# Mutating a minibinder against a cyanobacterial phosphatase domain

The target was a cyanobacterial protein containing a tyrosine-specific protein phosphatase domain. The site lay on helices toward its C-terminus and the loops beside them, a mix of hydrophobic and charged surface.

Target sequence: MSWVIPGKLAVGGSPQPGDSAVLAQANIRVVLSLCANSEEPLPEDVSQSFRCLRLVLPDSHYRSEMKPSQLMAAVDMIQHSIEHHLPIYVHCLAGIERSPTVCIAYLCRYRNLELWEALNWLKQVHPLSMPTESQLRAVLALLREYPYPQDRKIKT

Starting binder, 86 residues: MPLSPAERERRRLEEIFFANYRRERPAWLRGRRARRRASGGLREQIQALIEAWQRELRALGADPDSVGHVEANDRFVERLEALTGE

All structures and binding effects here were model predictions, and experiments might show something different. Each variant was built on, and compared with, the current lead, initially the starting binder.

## Ile16Leu and Ala62Phe

The starting binder had no reliable docking position, so neither Ile16 in helix 1 nor Ala62 in a loop had assignable contacts. Predicted affinity was much higher for this variant, which became the current lead. Leu16 made no consistent contact, while Phe62 lay against target Met1, Trp3, Val22 and Ala26 and hydrogen-bonded to the Trp3 backbone. The larger hydrophobic side chain may have provided a foothold, though neither mutation was tested alone.

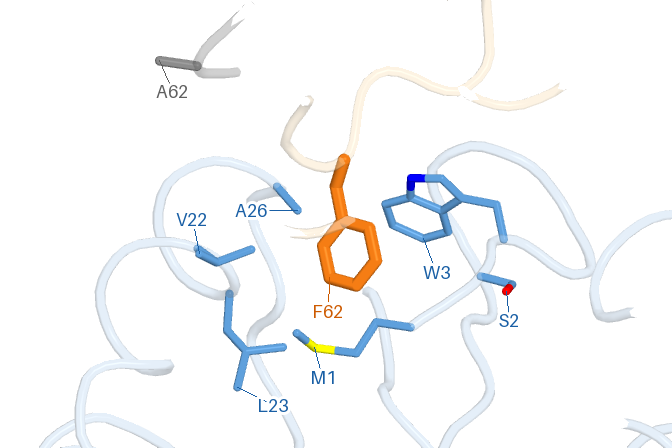
Ala62Phe near target Met1, Trp3, Val22 and Ala26, with the old binder laid onto the new pose; the old side chain is gray, the new one orange and the target's residues blue. Only one of the repeated predictions is pictured each time, with dashes for its possible hydrogen bonds; the text goes by what most predictions agree on, which may be fewer bonds.

## Arg10Tyr and Tyr21Asn

In helix 1, Arg10 had no regular partner, while Tyr21 rested on target Leu119, Pro131 and Leu136 and hydrogen-bonded to the Pro131 backbone. The pair was predicted to be very damaging. No reliable pose remained, plausibly because asparagine was too short and polar to cover that hydrophobic patch.

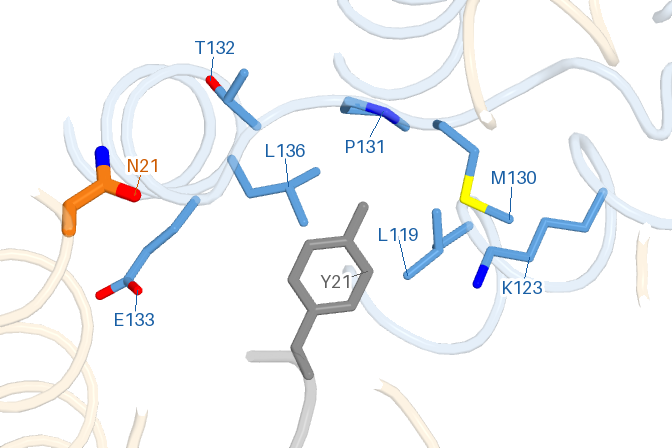
Tyr21Asn, laid onto the earlier pose, near target Leu119, Pro131 and Leu136.

## Arg22Tyr and Asn73Leu

Arg22 in helix 1 formed a salt bridge with target Glu133, close to the like-charged Arg137. Asn73 in helix 3 touched target Pro127 and hydrogen-bonded to the Val125 backbone. Replacing both was expected to hurt badly. The binder no longer docked convincingly, perhaps because tyrosine lacked the charge and leucine the hydrogen-bonding group.

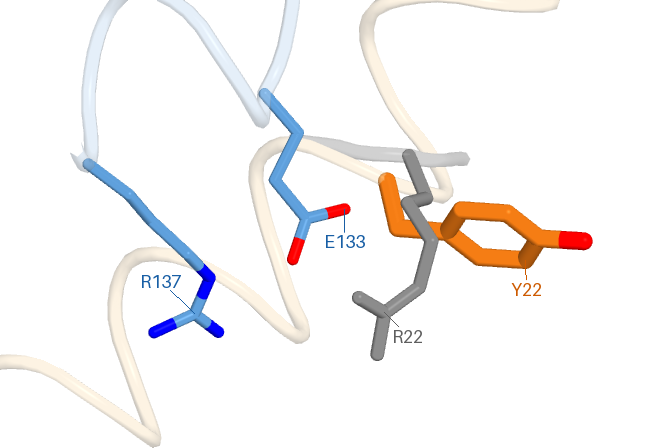
Arg22Tyr beside target Glu133 and Arg137.

## Phe18Tyr and Arg58Gln

Phe18 in helix 1 nestled among target Glu133, Leu136, Arg137 and Leu140, and Arg58 in helix 2 paired with target Asp19. Predicted affinity fell sharply, and the pose became uncertain. Either a hydroxyl in a largely hydrophobic setting or the loss of the salt bridge could have been responsible.

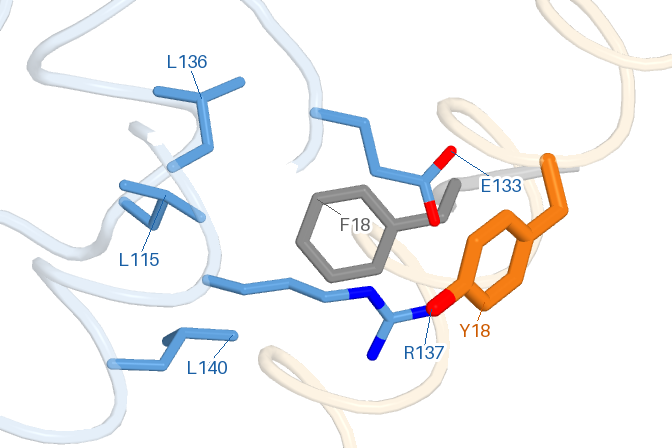
Phe18Tyr, laid onto the earlier pose, near target Glu133, Leu136, Arg137 and Leu140.

## Pro26Ala and Gly31Ala

Both sat in helix 1, where Pro26 touched target Met130 and Gly31 had no lasting contact. The mutations were predicted to be advantageous and were carried forward.

Neither alanine consistently touched the target, but the pose shifted. Binder Tyr21 gained target Met130, Glu24 paired with target Lys123, and Trp28 reached target Ile96. Binder Arg25, Leu29 and Ile50 gave up contacts with target Pro131, Met130 and Leu128, respectively. Alanine favors helices more than proline or glycine does, so a more regular helix 1 was a plausible explanation.

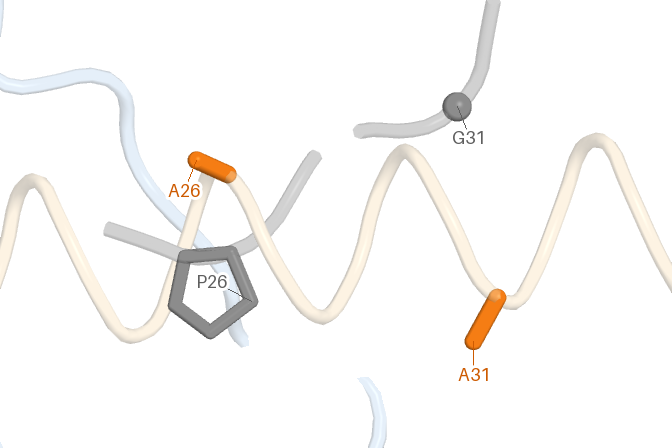
Pro26Ala and Gly31Ala, with the old binder laid onto the new pose and no target residue close enough to draw.

## Arg22Met and Arg25Lys

Arg22 still paired with target Glu133. Arg25, a turn along, formed a salt bridge with target Glu97, touched Thr132 and hydrogen-bonded to the Met130 backbone. This combination was predicted to be very harmful. Met22 merely touched Glu133, and Lys25 held on to Met130 but lost Glu97. Binder Leu13 gained target Trp116, while Trp28 and Pro64 lost their contacts with Ile96 and Trp116. The missing salt bridges probably mattered, with lysine's shorter reach a possible factor.

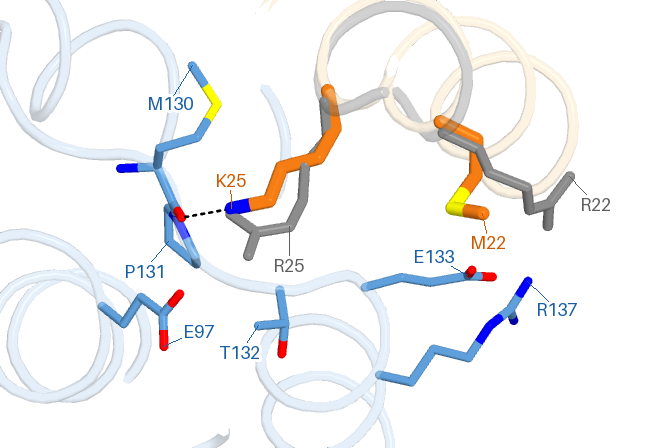
Arg25Lys and Arg22Met near target Glu97, Met130, Thr132 and Glu133.

## Phe18Asn and Arg32Tyr

Phe18 occupied its niche by target Leu136 and Leu140, while Arg32, further down helix 1, only grazed target Ile96. Predicted affinity was far lower, with no dependable pose. Exchanging the well-packed ring for a small amide seemed the likelier cause.

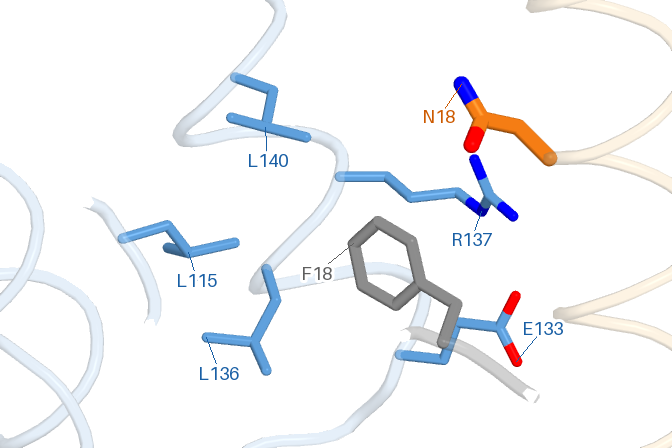
Phe18Asn, laid onto the earlier pose, near target Leu136, Arg137 and Leu140.

## Arg22Asn and Pro64Phe

Arg22 supplied the salt bridge to target Glu133, and Pro64 in the loop leaned on target Trp116. The variant was expected to hurt binding. Asn22 hydrogen-bonded to Glu133 and Phe64 still met Trp116, but binder Gln54 lost its hydrogen bond to target Lys123. A neutral amide may have been a weaker partner for the glutamate.

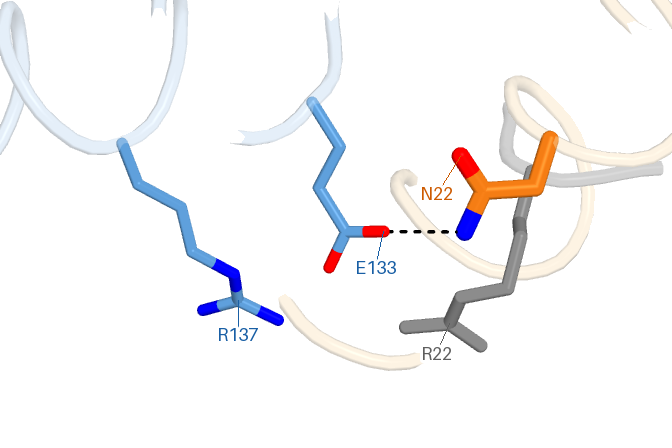
Arg22Asn beside target Glu133 and Arg137.

## Tyr21Arg and Trp28Glu

Tyr21 covered target Leu119, Met130, Pro131 and Leu136, and Trp28 in the same helix covered Ile96 and Met130. These mutations were predicted to be severely damaging. The binder lost its defined placement, presumably because charged groups suited these nonpolar surfaces poorly.

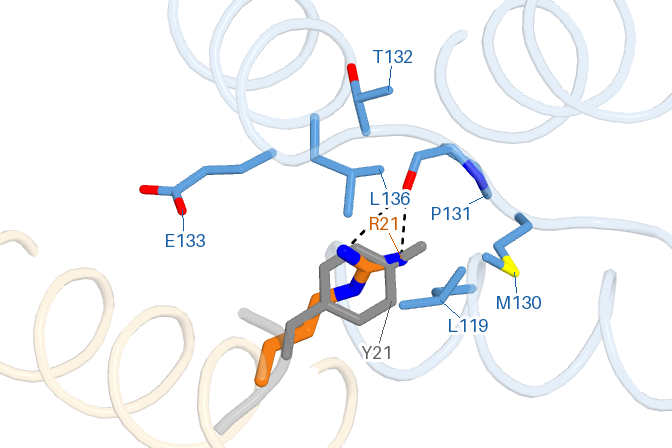
Tyr21Arg near target Leu119, Met130, Pro131 and Leu136.

## Phe18Glu and Tyr21Phe

These neighboring rings shared target Leu136, with Tyr21 also bonded to the Pro131 backbone. Predicted affinity dropped steeply, and no convincing pose emerged. Glutamate would have put a charge beside target leucines and Glu133, while phenylalanine lacked the hydroxyl for hydrogen bonding.

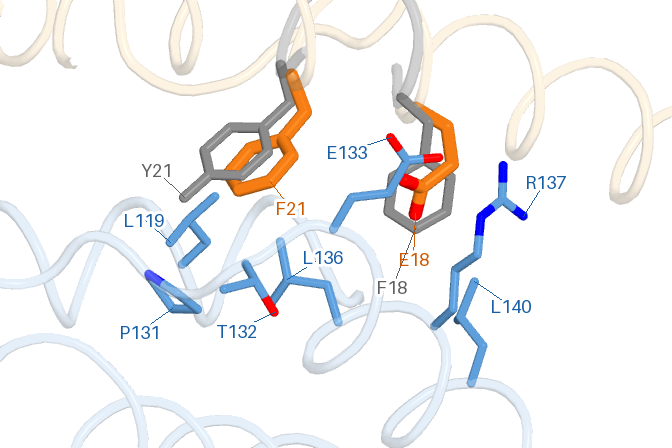
Tyr21Phe and Phe18Glu, laid onto the earlier pose, near target Pro131, Glu133, Leu136 and Leu140.

## Tyr21Gly and Phe62Leu

Tyr21 held the patch around target Pro131, and in the current lead Phe62 lay over target Trp116, Leu119, Asn120 and Lys123. The pair was expected to hurt greatly. Docking became unreliable, likely because glycine left the patch bare and could also have loosened the helix.

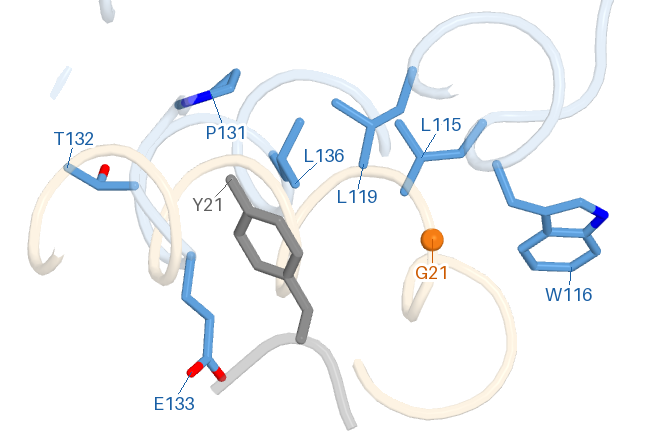
Tyr21Gly, laid onto the earlier pose, near target Leu119, Pro131 and Leu136.

## Arg10Asn and Phe17Asn

Arg10 now paired with target Glu114, and Phe17 in helix 1 pressed against target Leu115, Trp116, Leu119 and Leu136. The mutations were predicted to be highly harmful. Asn10 only brushed target Leu143, and Asn17 kept just Trp116. Binder Phe18 and Tyr21 gained Trp116, but Glu15 and Gln54 lost their links to target Arg137 and Lys123. Both the charge pairing and the hydrophobic packing appeared to suffer.

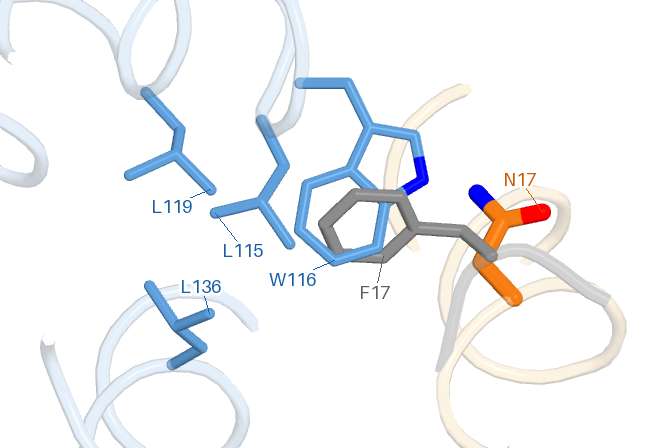
Phe17Asn near target Leu115, Trp116, Leu119 and Leu136.

## Phe18Tyr and Tyr21Phe

This swap moved a hydroxyl from Tyr21, bonded to the target's Pro131 backbone, to Phe18, beside target Leu136 and Leu140. Predicted affinity was much lower. Phe21 kept the packing but not the hydrogen bond, and Tyr18 retained only target Arg137 and Leu140, although binder Arg58 gained target Pro127. Aromatic rings alone seemed insufficient, and the hydroxyl's position appeared to matter.

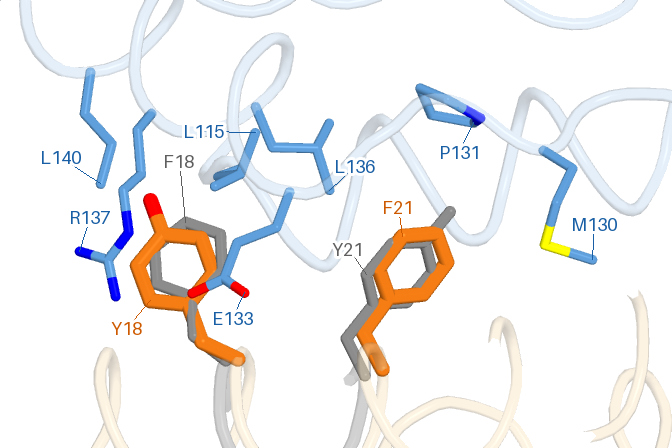
Tyr21Phe and Phe18Tyr near target Pro131, Leu136, Arg137 and Leu140.

## Tyr21Trp and Phe62Val

Tyr21 provided both packing and the Pro131 hydrogen bond, while Phe62 spanned the target from Trp116 to Lys123. The variant was predicted to be tolerated, with little net change, and the current lead stayed. Trp21 preserved the packing and hydrogen bond and added target Lys123, whereas Val62 touched only Trp116 and Asn120. Tryptophan probably fitted because, like tyrosine, it combines a ring with a hydrogen-bond donor.

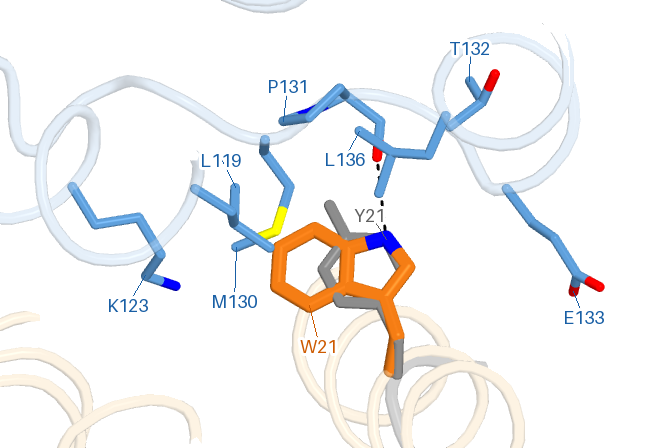
Tyr21Trp near target Leu119, Lys123, Met130, Pro131 and Leu136.

## Phe17Met and Gly61Gln

Phe17 sat among target Leu115, Trp116, Leu119 and Leu136, while Gly61 in the loop skimmed target Asn120. The pair was predicted to be strongly damaging. Met17 kept only Trp116, and Gln61 found no stable partner. The pose moved, bringing binder Phe18 and Tyr21 onto Trp116 and separating Arg10 and Gln54 from target Glu114 and Lys123. A flexible methionine may have filled the space less well than a ring.

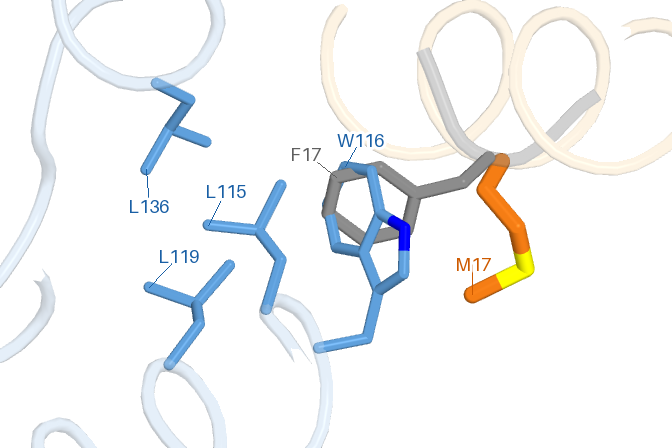
Phe17Met near target Leu115, Trp116, Leu119 and Leu136.

## Phe62Gly and Asn73Asp

Phe62 covered target Trp116, Leu119, Asn120 and Lys123, while Asn73 no longer had a steady partner. The mutations were predicted to be helpful, and this variant became the current lead. Gly62 only grazed Trp116 and Asn120, and Asp73 made no persistent contact. However, binder Leu13 and Glu14 gained target Trp116, and Phe18 gained Leu115. Removing the ring may have let helix 1 settle closer, though Asp73 could also have contributed.

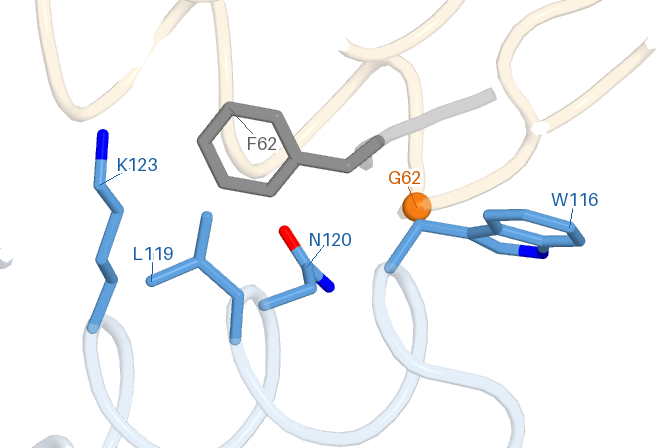
Phe62Gly near target Trp116, Leu119, Asn120 and Lys123.

## Gly62Phe and Glu81Lys

Gly62 lightly touched target Trp116 and Asn120, and Glu81 in helix 3 had no regular contact. This variant was expected to hurt substantially. Neither new residue engaged the target steadily, and the pose shifted. The recent contacts of binder Leu13, Glu14 and Phe18 disappeared, while Arg25, Ile46 and Ile50 gained target Met130, Leu128 and Pro127, respectively. That fitted the idea of a ring obstructing the closer seating, but the charge reversal could not be excluded.

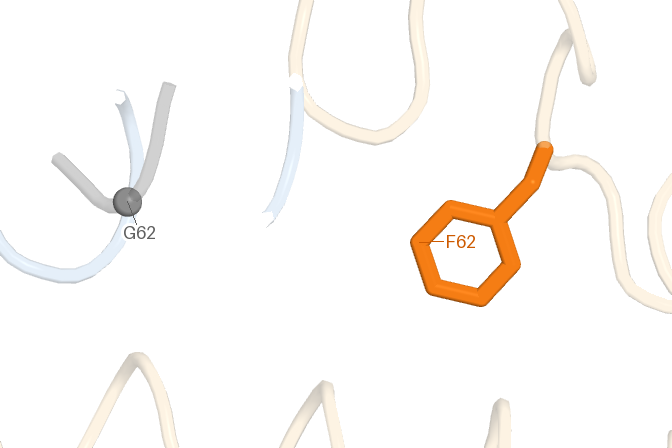
Gly62Phe, with the old binder laid onto the new pose and no target residue close enough to draw.

## The final design and the target's preferences

The best design carried Ile16Leu, Pro26Ala, Gly31Ala, Ala62Gly and Asn73Asp. Its predicted affinity was far higher than the starting binder's, and its interface was modelled with confidence.

Final sequence: MPLSPAERERRRLEELFFANYRRERAAWLRARRARRRASGGLREQIQALIEAWQRELRALGGDPDSVGHVEADDRFVERLEALTGE

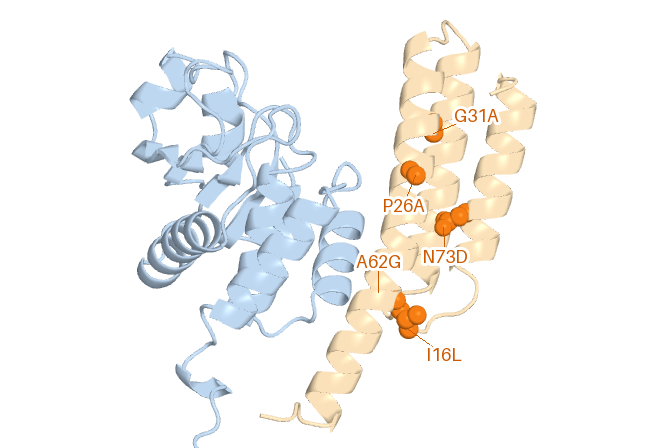
The final complex, with the target pale blue, the binder pale orange and side chains that differ from the start as orange spheres.

Because mutations came in pairs, preferences at single positions remained inferences. The predictions favored an aromatic core on binder helix 1, with Phe17 and Phe18 over target Leu115, Trp116, Leu119, Leu136 and Leu140, and Trp28 over Ile96 and Met130. At binder position 21 they favored tyrosine or tryptophan, a ring able to hydrogen-bond to the target's Pro131 backbone.

Around that core they favored complementary charges: binder Arg10, Arg22 and Arg25 facing target Glu114, Glu133 and Glu97, and binder Glu15 and Glu24 facing target Arg137 and Lys123. Off the core, they favored alanines at binder positions 26 and 31 and, in the final setting, glycine at 62 together with aspartate at 73. They argued against small or charged replacements for the core rings, methionine at 17, a hydroxyl at 18, and neutralizing or shortening those arginines.